Mutational study of an antibody Fv directed at UreE

The target is urease accessory protein UreE from Alphaproteobacteria, possibly a single domain of it: MMITLEFEARFLRRKRMLTDCGLPFIVDLPETVSLDAGDAFLLDDGRRVIVRAAAEPVVEIRHKNLAKIAWHIGNRHTPCEIRQDYLVIRRDHVLEDLLVRLGTTLAIAEAPFNPEGGAYGVGRTHGHAH

The starting antibody Fv, numbered sequentially along each chain, is: VH: EVQLVESGGGLVQPGGSLRLSCAASGFTYSSYVDHWVRQAPGKGLEWVGWIVTLTGLTDYADSVKGRFTISADTSKNTAYLQMNSLRAEDTAVYYCARMNNQAHYWGQGTLVTVSS VL: DIQMTQSPSSLSASVGDRVTITCRASQDIYDNLAWYQQKPGKAPKLLIYSADLLKSGVPSRFSGSGSGTDFTLTISSLQPEDFATYYCQQDDLFSWTFGQGTKVEIK

Co-folded model of the target and the binder:
């Protein structure tokens, strides 16, 4: 089974959730966890619910020196997806204005947002949900 | 550009019936919980019931259980509230609201008046 | 069932005032709380979700805090367009309960 979540909805502790196919289940974890695309919940009946990233409003950032721009974004502690030829952040008018002043080209898109996170976060299984 | 539009409100006698519709447009996901919420004139918000759009699973407030039925037609992207055995205290603006794991959306409401 | 109790039920304030509204849940609802603004003749407008997350497009003078059973909505500097009724809501996907509302009026 699958659950498709925007970035902000991928921070969970205790919440009733709905799979993409309409199955309700409860997440009940001892502490808030950050979910990456590909992570999974293990339900009490042994079924798995795999997390996918939903398309959401993002901005694609292009610049001749992406490393410089990524450093500025990181210095502000903003989640950032690093692609080969561009960076991605969620829409943020204040940061977008700064990036324009730094000489970036911005493009608005609706796309999955998978920011740089823990280097070892691929495909994790989280505790039981019901 | 998402939108929920309620319709079907009007004046009805006590004991009568009405069916409200909630037409959804612009939504990109197919699995939602659609809620009905009502507000009597000058009063607060009262939850009425919900439906899971894909499975048809429902639940209701005790105040309407047995009299109201929620259904959905996924081919028309529309939820319905069938109200039977209407009473004066059912007079309210009825809102549909749609929720998924990320966000809430509200319609603008439709007025139901139950009066002789 | 979960009950949501707002305080105060009404208040009078002037433009520029700091306004605080509280909401108490009858049992632990973690951070599953939303705040709404409603003006006469209009549908409720979502301001805050997950107790402290500001909905896109809502002015930053609005903020939410709290978890568990005690929650607060704050308007840091009241503006003319903020005179309205405010509701808290437990917004679990399948369990919706509203507070009774707080009317914020011009002094």
């Amino acid at each position: 089974m699958m659950i498709t979540l925007e970035f902000e909805a991928r921070f969970l502790r205790r919440k009733r959730m709905l799979t993409d196919c309409g199955l309700p289940f409860i997440v009940d974890l001892p502490e808030t966890v950050s979910l990456d695309a590909g992570d999974a919940f293990l339900l009490d009946d042994g079924r798995r619910v795999i997390v996918r990233a939903a398309a959401e409003p993002v901005v694609e950032i292009r610049h001749k020196n992406l490393a410089k721009i990524a450093w500025h974004i990181g210095n502000r502690h903003t989640p950032c997806e690093i692609r080969q030829d561009y960076l991605v952040i969620r829409r943020d008018h204040v940061l977008e204005d700064l990036l324009v002043r730094l000489g970036t080209t911005l493009a608005i898109a609706e796309a999955p947002f998978n920011p740089e996170g823990g280097a070892y976060g691929v495909g994790r299984t989280h505790g039981h949900a019901h | 550009e998402v939108q929920l539009v309620e319709s079907g409100g009007g004046l009805v006698q006590p004991g009568g019936s009405l069916r409200l519709s909630c037409a959804a447009s612009g939504f990109t996901y197919s699995s939602y919980v659609d809620h009905w919420v009502r507000q009597a004139p000058g009063k607060g918000l009262e939850w009425v019931g919900w439906i899971v759009t894909l499975t048809g699973l429902t639940d209701y407030a005790d105040s309407v259980k047995g009299r109201f039925t929620i259904s959905a037609d996924t081919s028309k992207n529309t939820a319905y509230l069938q109200m039977n055995s209407l009473r004066a205290e059912d007079t309210a603006v009825y809102y549909c609201a749609r929720m998924n794991n990320q966000a809430h959306y509200w319609g603008q409401g439709t007025l139901v008046t139950v009066s002789s | 069932d979960i009950q949501m109790t707002q305080s105060p039920s009404s208040l009078s304030a002037s433009v520029g005032d700091r306004v605080t509204i509280t909401c108490r849940a009858s049992q632990d609802i973690y951070d599953n709380l939303a705040w709404y603004q409603q003006k006469p003749g209009k549908a409720p407008k979502l301001l805050i979700y997950s107790a402290d997350l500001l909905k896109s497009g809502v002015p930053s003078r609005f903020s939410g805090s709290g978890s568990g059973t005690d929650f607060t909505l704050t308007i840091s500097s009241l503006q003319p367009e903020d005179f309205a009724t405010y509701y808290c809501q437990q917004d679990d996907l399948f369990s919706w309960t509203f507070g009774q509302g707080t009317k914020v009026e011009i002094k």

All structures and outcomes here reflect a computational view of the interface rather than laboratory measurement.

The first step mutates light phenylalanine 94 to tyrosine in CDR-L3, where the ring rests against target Arg16, Leu18 and Pro24. Predicted binding drops relative to the starting design, which remains the reference. The variant cannot be placed reliably on the target, but the added hydroxyl may suit this largely nonpolar patch poorly.

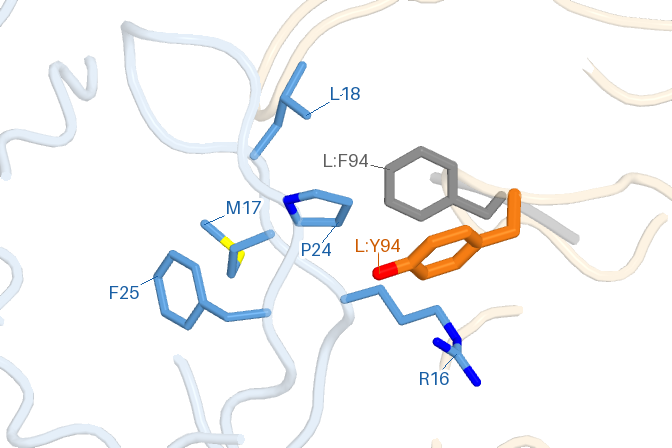
Light phenylalanine 94 to tyrosine near target Arg16, Leu18 and Pro24, with the old side chain gray, the new one orange and the target blue. Only one of the repeated predictions is pictured each time, with dashes for its possible hydrogen bonds; the discussion ignores those that don't recur across predictions.

The second step pairs light phenylalanine 94 to tyrosine with heavy glutamine 102 to asparagine. In CDR-H3, the glutamine hydrogen-bonds to the target's Thr4 backbone and touches its Leu5, Glu6 and Ala9. The pair likely disfavors complex formation and is dropped. Heavy Asn102 retains only target Ala9, while light Tyr94 leaves target Arg16 and bonds to the Gly22 backbone. Since the tyrosine is unfavorable alone, the asparagine cannot be judged separately.

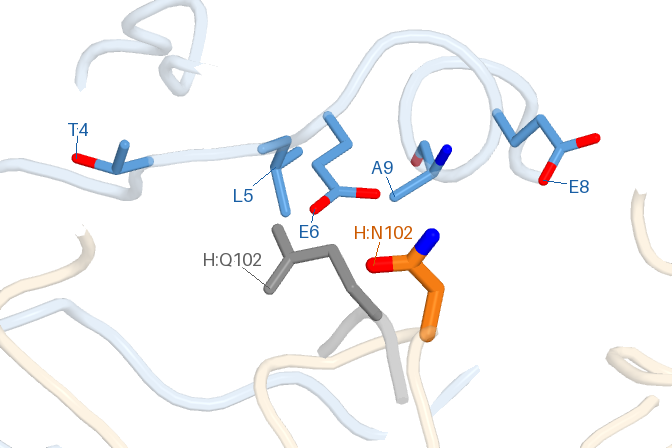
Heavy glutamine 102 to asparagine, with target Thr4, Leu5, Glu6 and Ala9.

The third step combines heavy serine 31 to methionine, heavy glutamine 102 to lysine, light asparagine 32 to tyrosine and light phenylalanine 94 to leucine. Heavy Ser31 in CDR-H1 grazes the target around Thr19, and light Asn32 in CDR-L1 bonds to the target's Arg14 backbone. With these included, the binder is predicted to fall far short of the reference. No dependable binding geometry emerges, so the cause is unclear, although side chains that bond to the target backbone are removed from both chains.

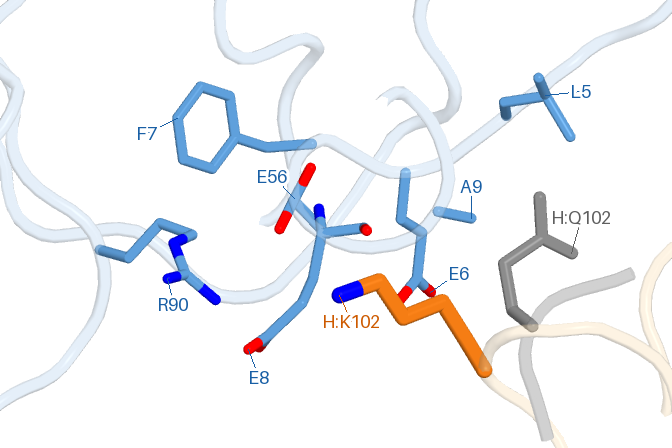
Heavy glutamine 102 to lysine, laid onto the earlier design's pose, with target Leu5, Glu6, Glu8 and Ala9.

The fourth step changes heavy threonine 55 to serine in CDR-H2, where the threonine lies against target Gly22. The modelled complex seems more loosely bound, and threonine stays. Heavy Ser55 makes no lasting contact with the target. Serine keeps the hydroxyl but lacks the methyl group, which probably helps fill the space beside a glycine.

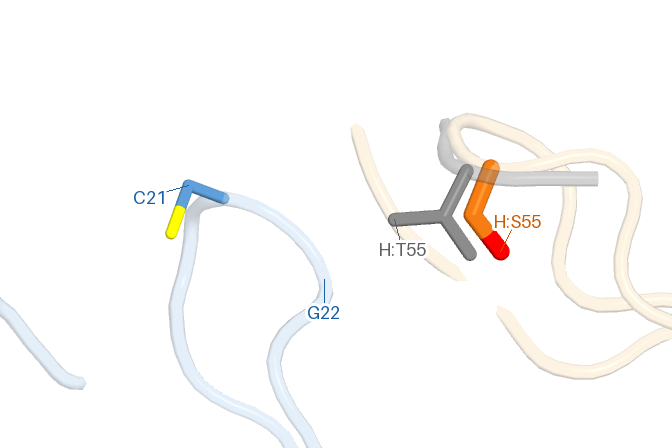
Heavy threonine 55 to serine, with target Cys21 and Gly22.

The fifth step introduces heavy serine 31 to glycine and light phenylalanine 94 to proline, altering a glancing contact and the ring over target Leu18 and Pro24. These mutations are expected to lower affinity sharply and are discarded. The variant finds no well-defined position. Loss of the ring may contribute, and both glycine and proline can reshape a loop.

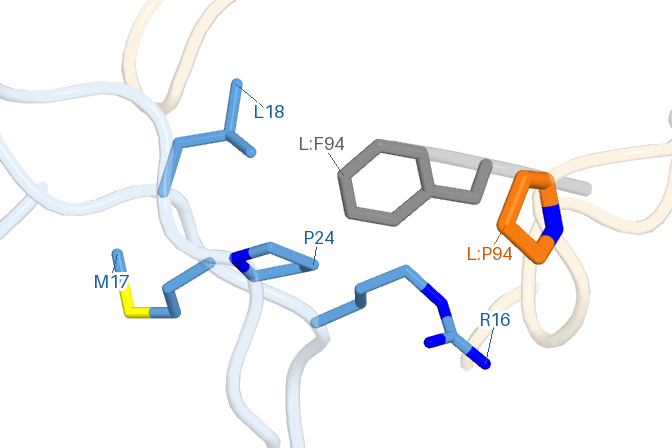
Light phenylalanine 94 to proline, with target Arg16, Met17, Leu18 and Pro24.

The sixth step tests light leucine 53 to phenylalanine and light phenylalanine 94 to histidine. The leucine, in CDR-L2, touches target Glu8. Predicted affinity worsens greatly, leaving the reference unchanged. There are no trustworthy contacts to inspect. Histidine may be too polar for the patch around target Leu18, but its effect cannot be separated from the added bulk at light position 53.

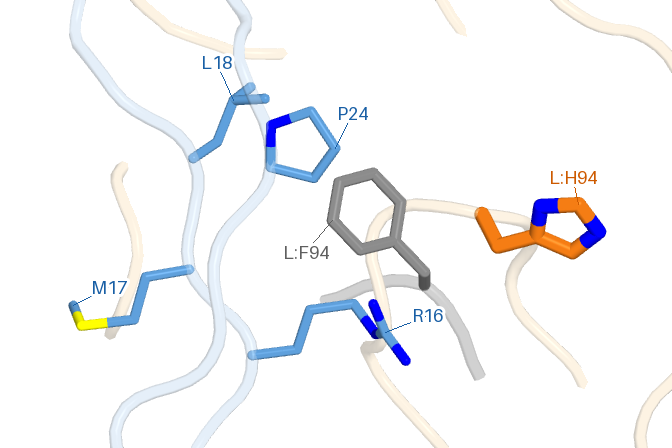
Light phenylalanine 94 to histidine, with target Arg16, Met17, Leu18 and Pro24.

The seventh step mutates light leucine 93 to serine, replacing a CDR-L3 side chain that touches target Arg16, Met17 and Leu18. Predicted binding rises, and this variant becomes the reference. The serine has no persistent contact, but light Asp92 moves its salt bridge from target Arg16 to Arg14, and heavy Leu57 reaches target Pro24. The smaller residue probably lets the Fv settle differently, which suggests that touching the target does not always make a side chain useful.

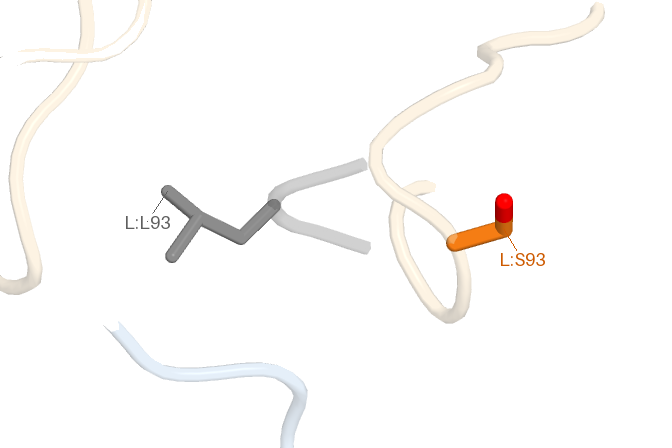
Light leucine 93 to serine, with the old binder laid onto the new pose.

The eighth step changes heavy alanine 103 to serine, at a CDR-H3 position with no regular target contact. This likely leaves complex formation unaffected, so alanine is retained. The serine also stays clear of the target, while contact with target Asp20 passes from heavy Ser31 to heavy Ser30. A small change outside the contact surface apparently matters little.

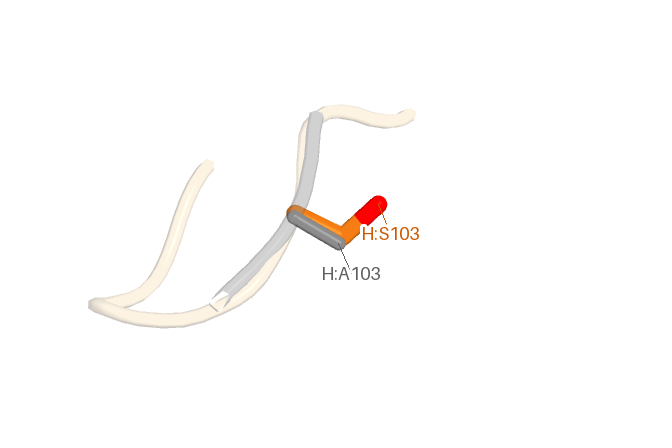
Heavy alanine 103 to serine.

The ninth step combines heavy leucine 54 to isoleucine, heavy asparagine 101 to aspartate, light leucine 53 to proline and light aspartate 92 to glutamate. Heavy Asn101 in CDR-H3 lies against target Leu5 and Met17 and bonds to the Leu18 backbone. Heavy Leu54 touches target Cys21, light Leu53 brushes target Glu8, and light Asp92 pairs with target Arg14. With this set, the binder is predicted to underperform the reference by a wide margin. It has no reliable placement. One possible cause is that aspartate puts a charge beside nonpolar residues and cannot donate a hydrogen bond as the amide can.

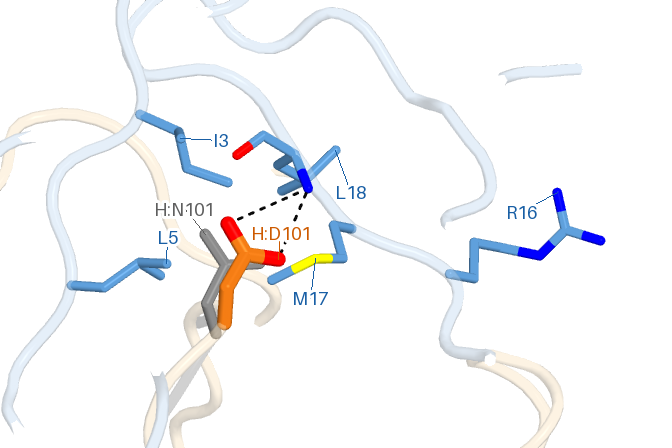
Heavy asparagine 101 to aspartate, with target Leu5, Met17 and Leu18.

The tenth step takes heavy serine 31 to alanine, heavy leucine 54 to isoleucine, heavy asparagine 101 to arginine and light tyrosine 49 to valine. Heavy Ser31 now bonds to the target's Thr19 backbone and touches its Asp20, while the framework residue light Tyr49 bonds to target Glu8. The modelled complex seems far more loosely bound, and nothing is kept. Heavy Arg101 reaches target Thr4 and forms a salt bridge with Asp20, but gives up Met17 and the Leu18 backbone. The other new residues make slight contact at most. The salt bridge apparently cannot repay these combined losses.

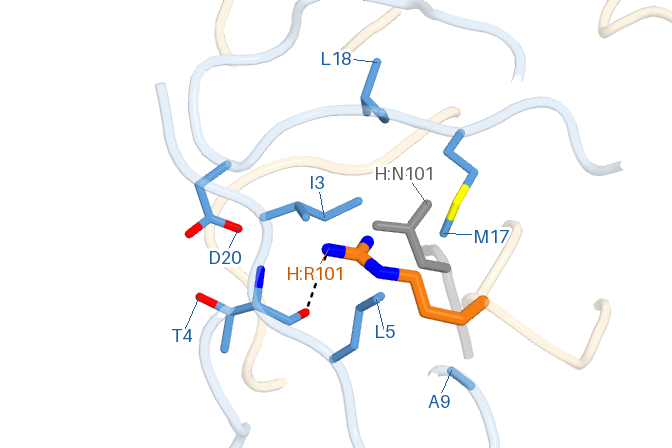
Heavy asparagine 101 to arginine, with target Thr4, Leu5, Met17, Leu18 and Asp20.

The eleventh step combines heavy serine 31 to alanine, light tyrosine 30 to aspartate, light leucine 53 to valine and light phenylalanine 94 to tryptophan. Light Tyr30 in CDR-L1 lies against target Arg13 and Arg14, and light Phe94 against target Arg16 and Pro24. The set is expected to raise affinity and becomes the reference. Light Trp94 covers target Arg16, Met17 and Leu18 and bonds to the Met17 backbone, while light Asp30 forms a salt bridge with target Arg13. Heavy Ala31 meets target Leu18, and light Val53 only skims target Glu8. A broader ring and a complementary charge are plausible contributors, though neither is tested alone.

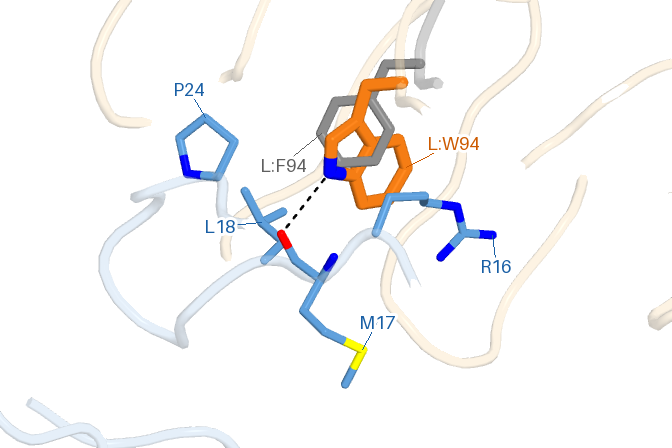
Light phenylalanine 94 to tryptophan, with target Arg16, Met17, Leu18 and Pro24.

The twelfth step tests heavy glutamine 102 to asparagine with light tyrosine 49 to arginine. The glutamine now touches target Leu5, Glu6 and Ala9 without a hydrogen bond, and the tyrosine bonds to target Glu8. Predicted affinity improves, and both mutations enter the reference. Heavy Asn102 bonds to the backbone of target Thr4 and Glu6, whereas light Arg49 scarcely reaches target Glu8. The shorter amide may fit better here, although the arginine could also contribute. The same asparagine lacks these bonds in the second step, so its fit seems to depend on the rest of the binder.

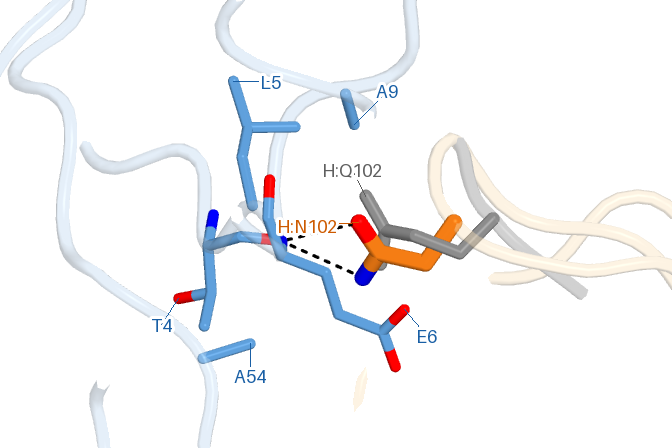
Heavy glutamine 102 to asparagine, with target Thr4, Leu5, Glu6 and Ala9.

The thirteenth step introduces heavy tyrosine 32 to valine, heavy leucine 54 to alanine, heavy asparagine 101 to aspartate and light aspartate 91 to asparagine. Of the old residues, only heavy Asn101 is closely engaged, with target Leu5, Met17 and Leu18. Predicted binding drops steeply, and the reference stands. Light Asn91 in CDR-L3 gains hydrogen bonds to target Arg16, but heavy Asp101 loses the Leu18 bond, and heavy-chain bonds to the backbone of target Thr4, Asp20 and Gly22 disappear. This again points to a need for heavy Asn101, without isolating it.

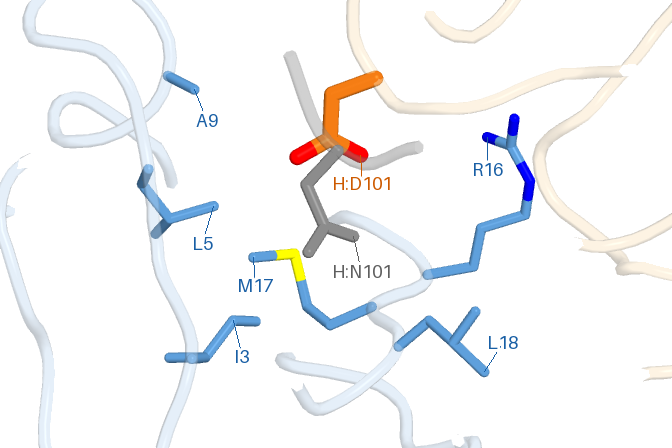
Heavy asparagine 101 to aspartate, with target Leu5, Ala9, Met17 and Leu18.

The fourteenth step returns heavy alanine 31 to serine and light tryptophan 94 to phenylalanine. The alanine touches target Leu18 and shares a backbone hydrogen bond with Asp20, while the tryptophan spans target Arg16, Met17, Leu18 and Pro24. With both reversions, the binder is predicted to trail the reference, so neither is kept. Heavy Ser31 bonds to the target's Thr19 backbone instead, and light Phe94 misses target Met17. At least one of the replaced residues therefore appears useful, probably through nonpolar contact.

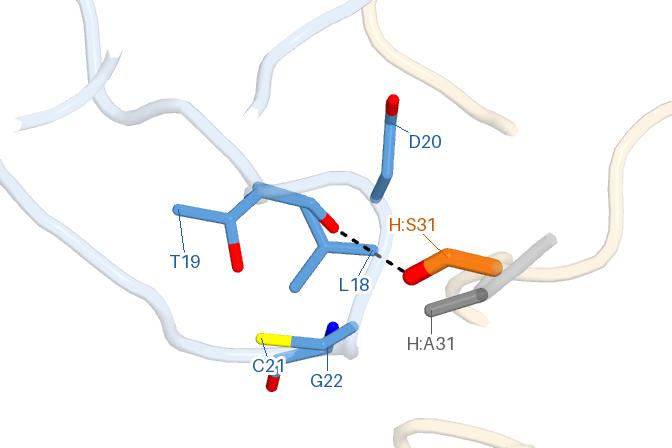
Heavy alanine 31 to serine, with target Leu18, Thr19 and Asp20.

The best design overall comes from the twelfth step and is predicted to bind far better than the start. It carries heavy Ala31 and Asn102 with light Asp30, Arg49, Val53, Ser93 and Trp94: VH: EVQLVESGGGLVQPGGSLRLSCAASGFTYSAYVDHWVRQAPGKGLEWVGWIVTLTGLTDYADSVKGRFTISADTSKNTAYLQMNSLRAEDTAVYYCARMNNNAHYWGQGTLVTVSS VL: DIQMTQSPSSLSASVGDRVTITCRASQDIDDNLAWYQQKPGKAPKLLIRSADVLKSGVPSRFSGSGSGTDFTLTISSLQPEDFATYYCQQDDSWSWTFGQGTKVEIK

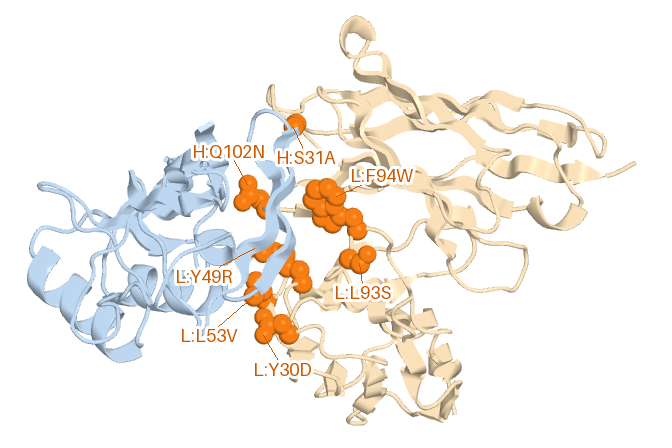
The final complex, with the target pale blue, the binder pale orange and side chains that differ from the start as orange spheres.

The predictions favor a binder that covers the target's nonpolar Met17, Leu18 and Pro24 while hydrogen-bonding to nearby backbone. Tryptophan at light 94 supplies broad cover, joined by heavy Ala31, Val52 and Leu57, and a small serine is preferred to leucine at light 93. Neutral amides at heavy 101, heavy 102 and light 32 engage the target backbone, as does threonine at heavy 55. Aspartates at light 30 and 92 complement target Arg13 and Arg14. Single mutations argue against tyrosine at light 94 and serine at heavy 55. Combined mutations argue, less directly, against either charge at heavy 101 and against leucine, proline or histidine at light 94.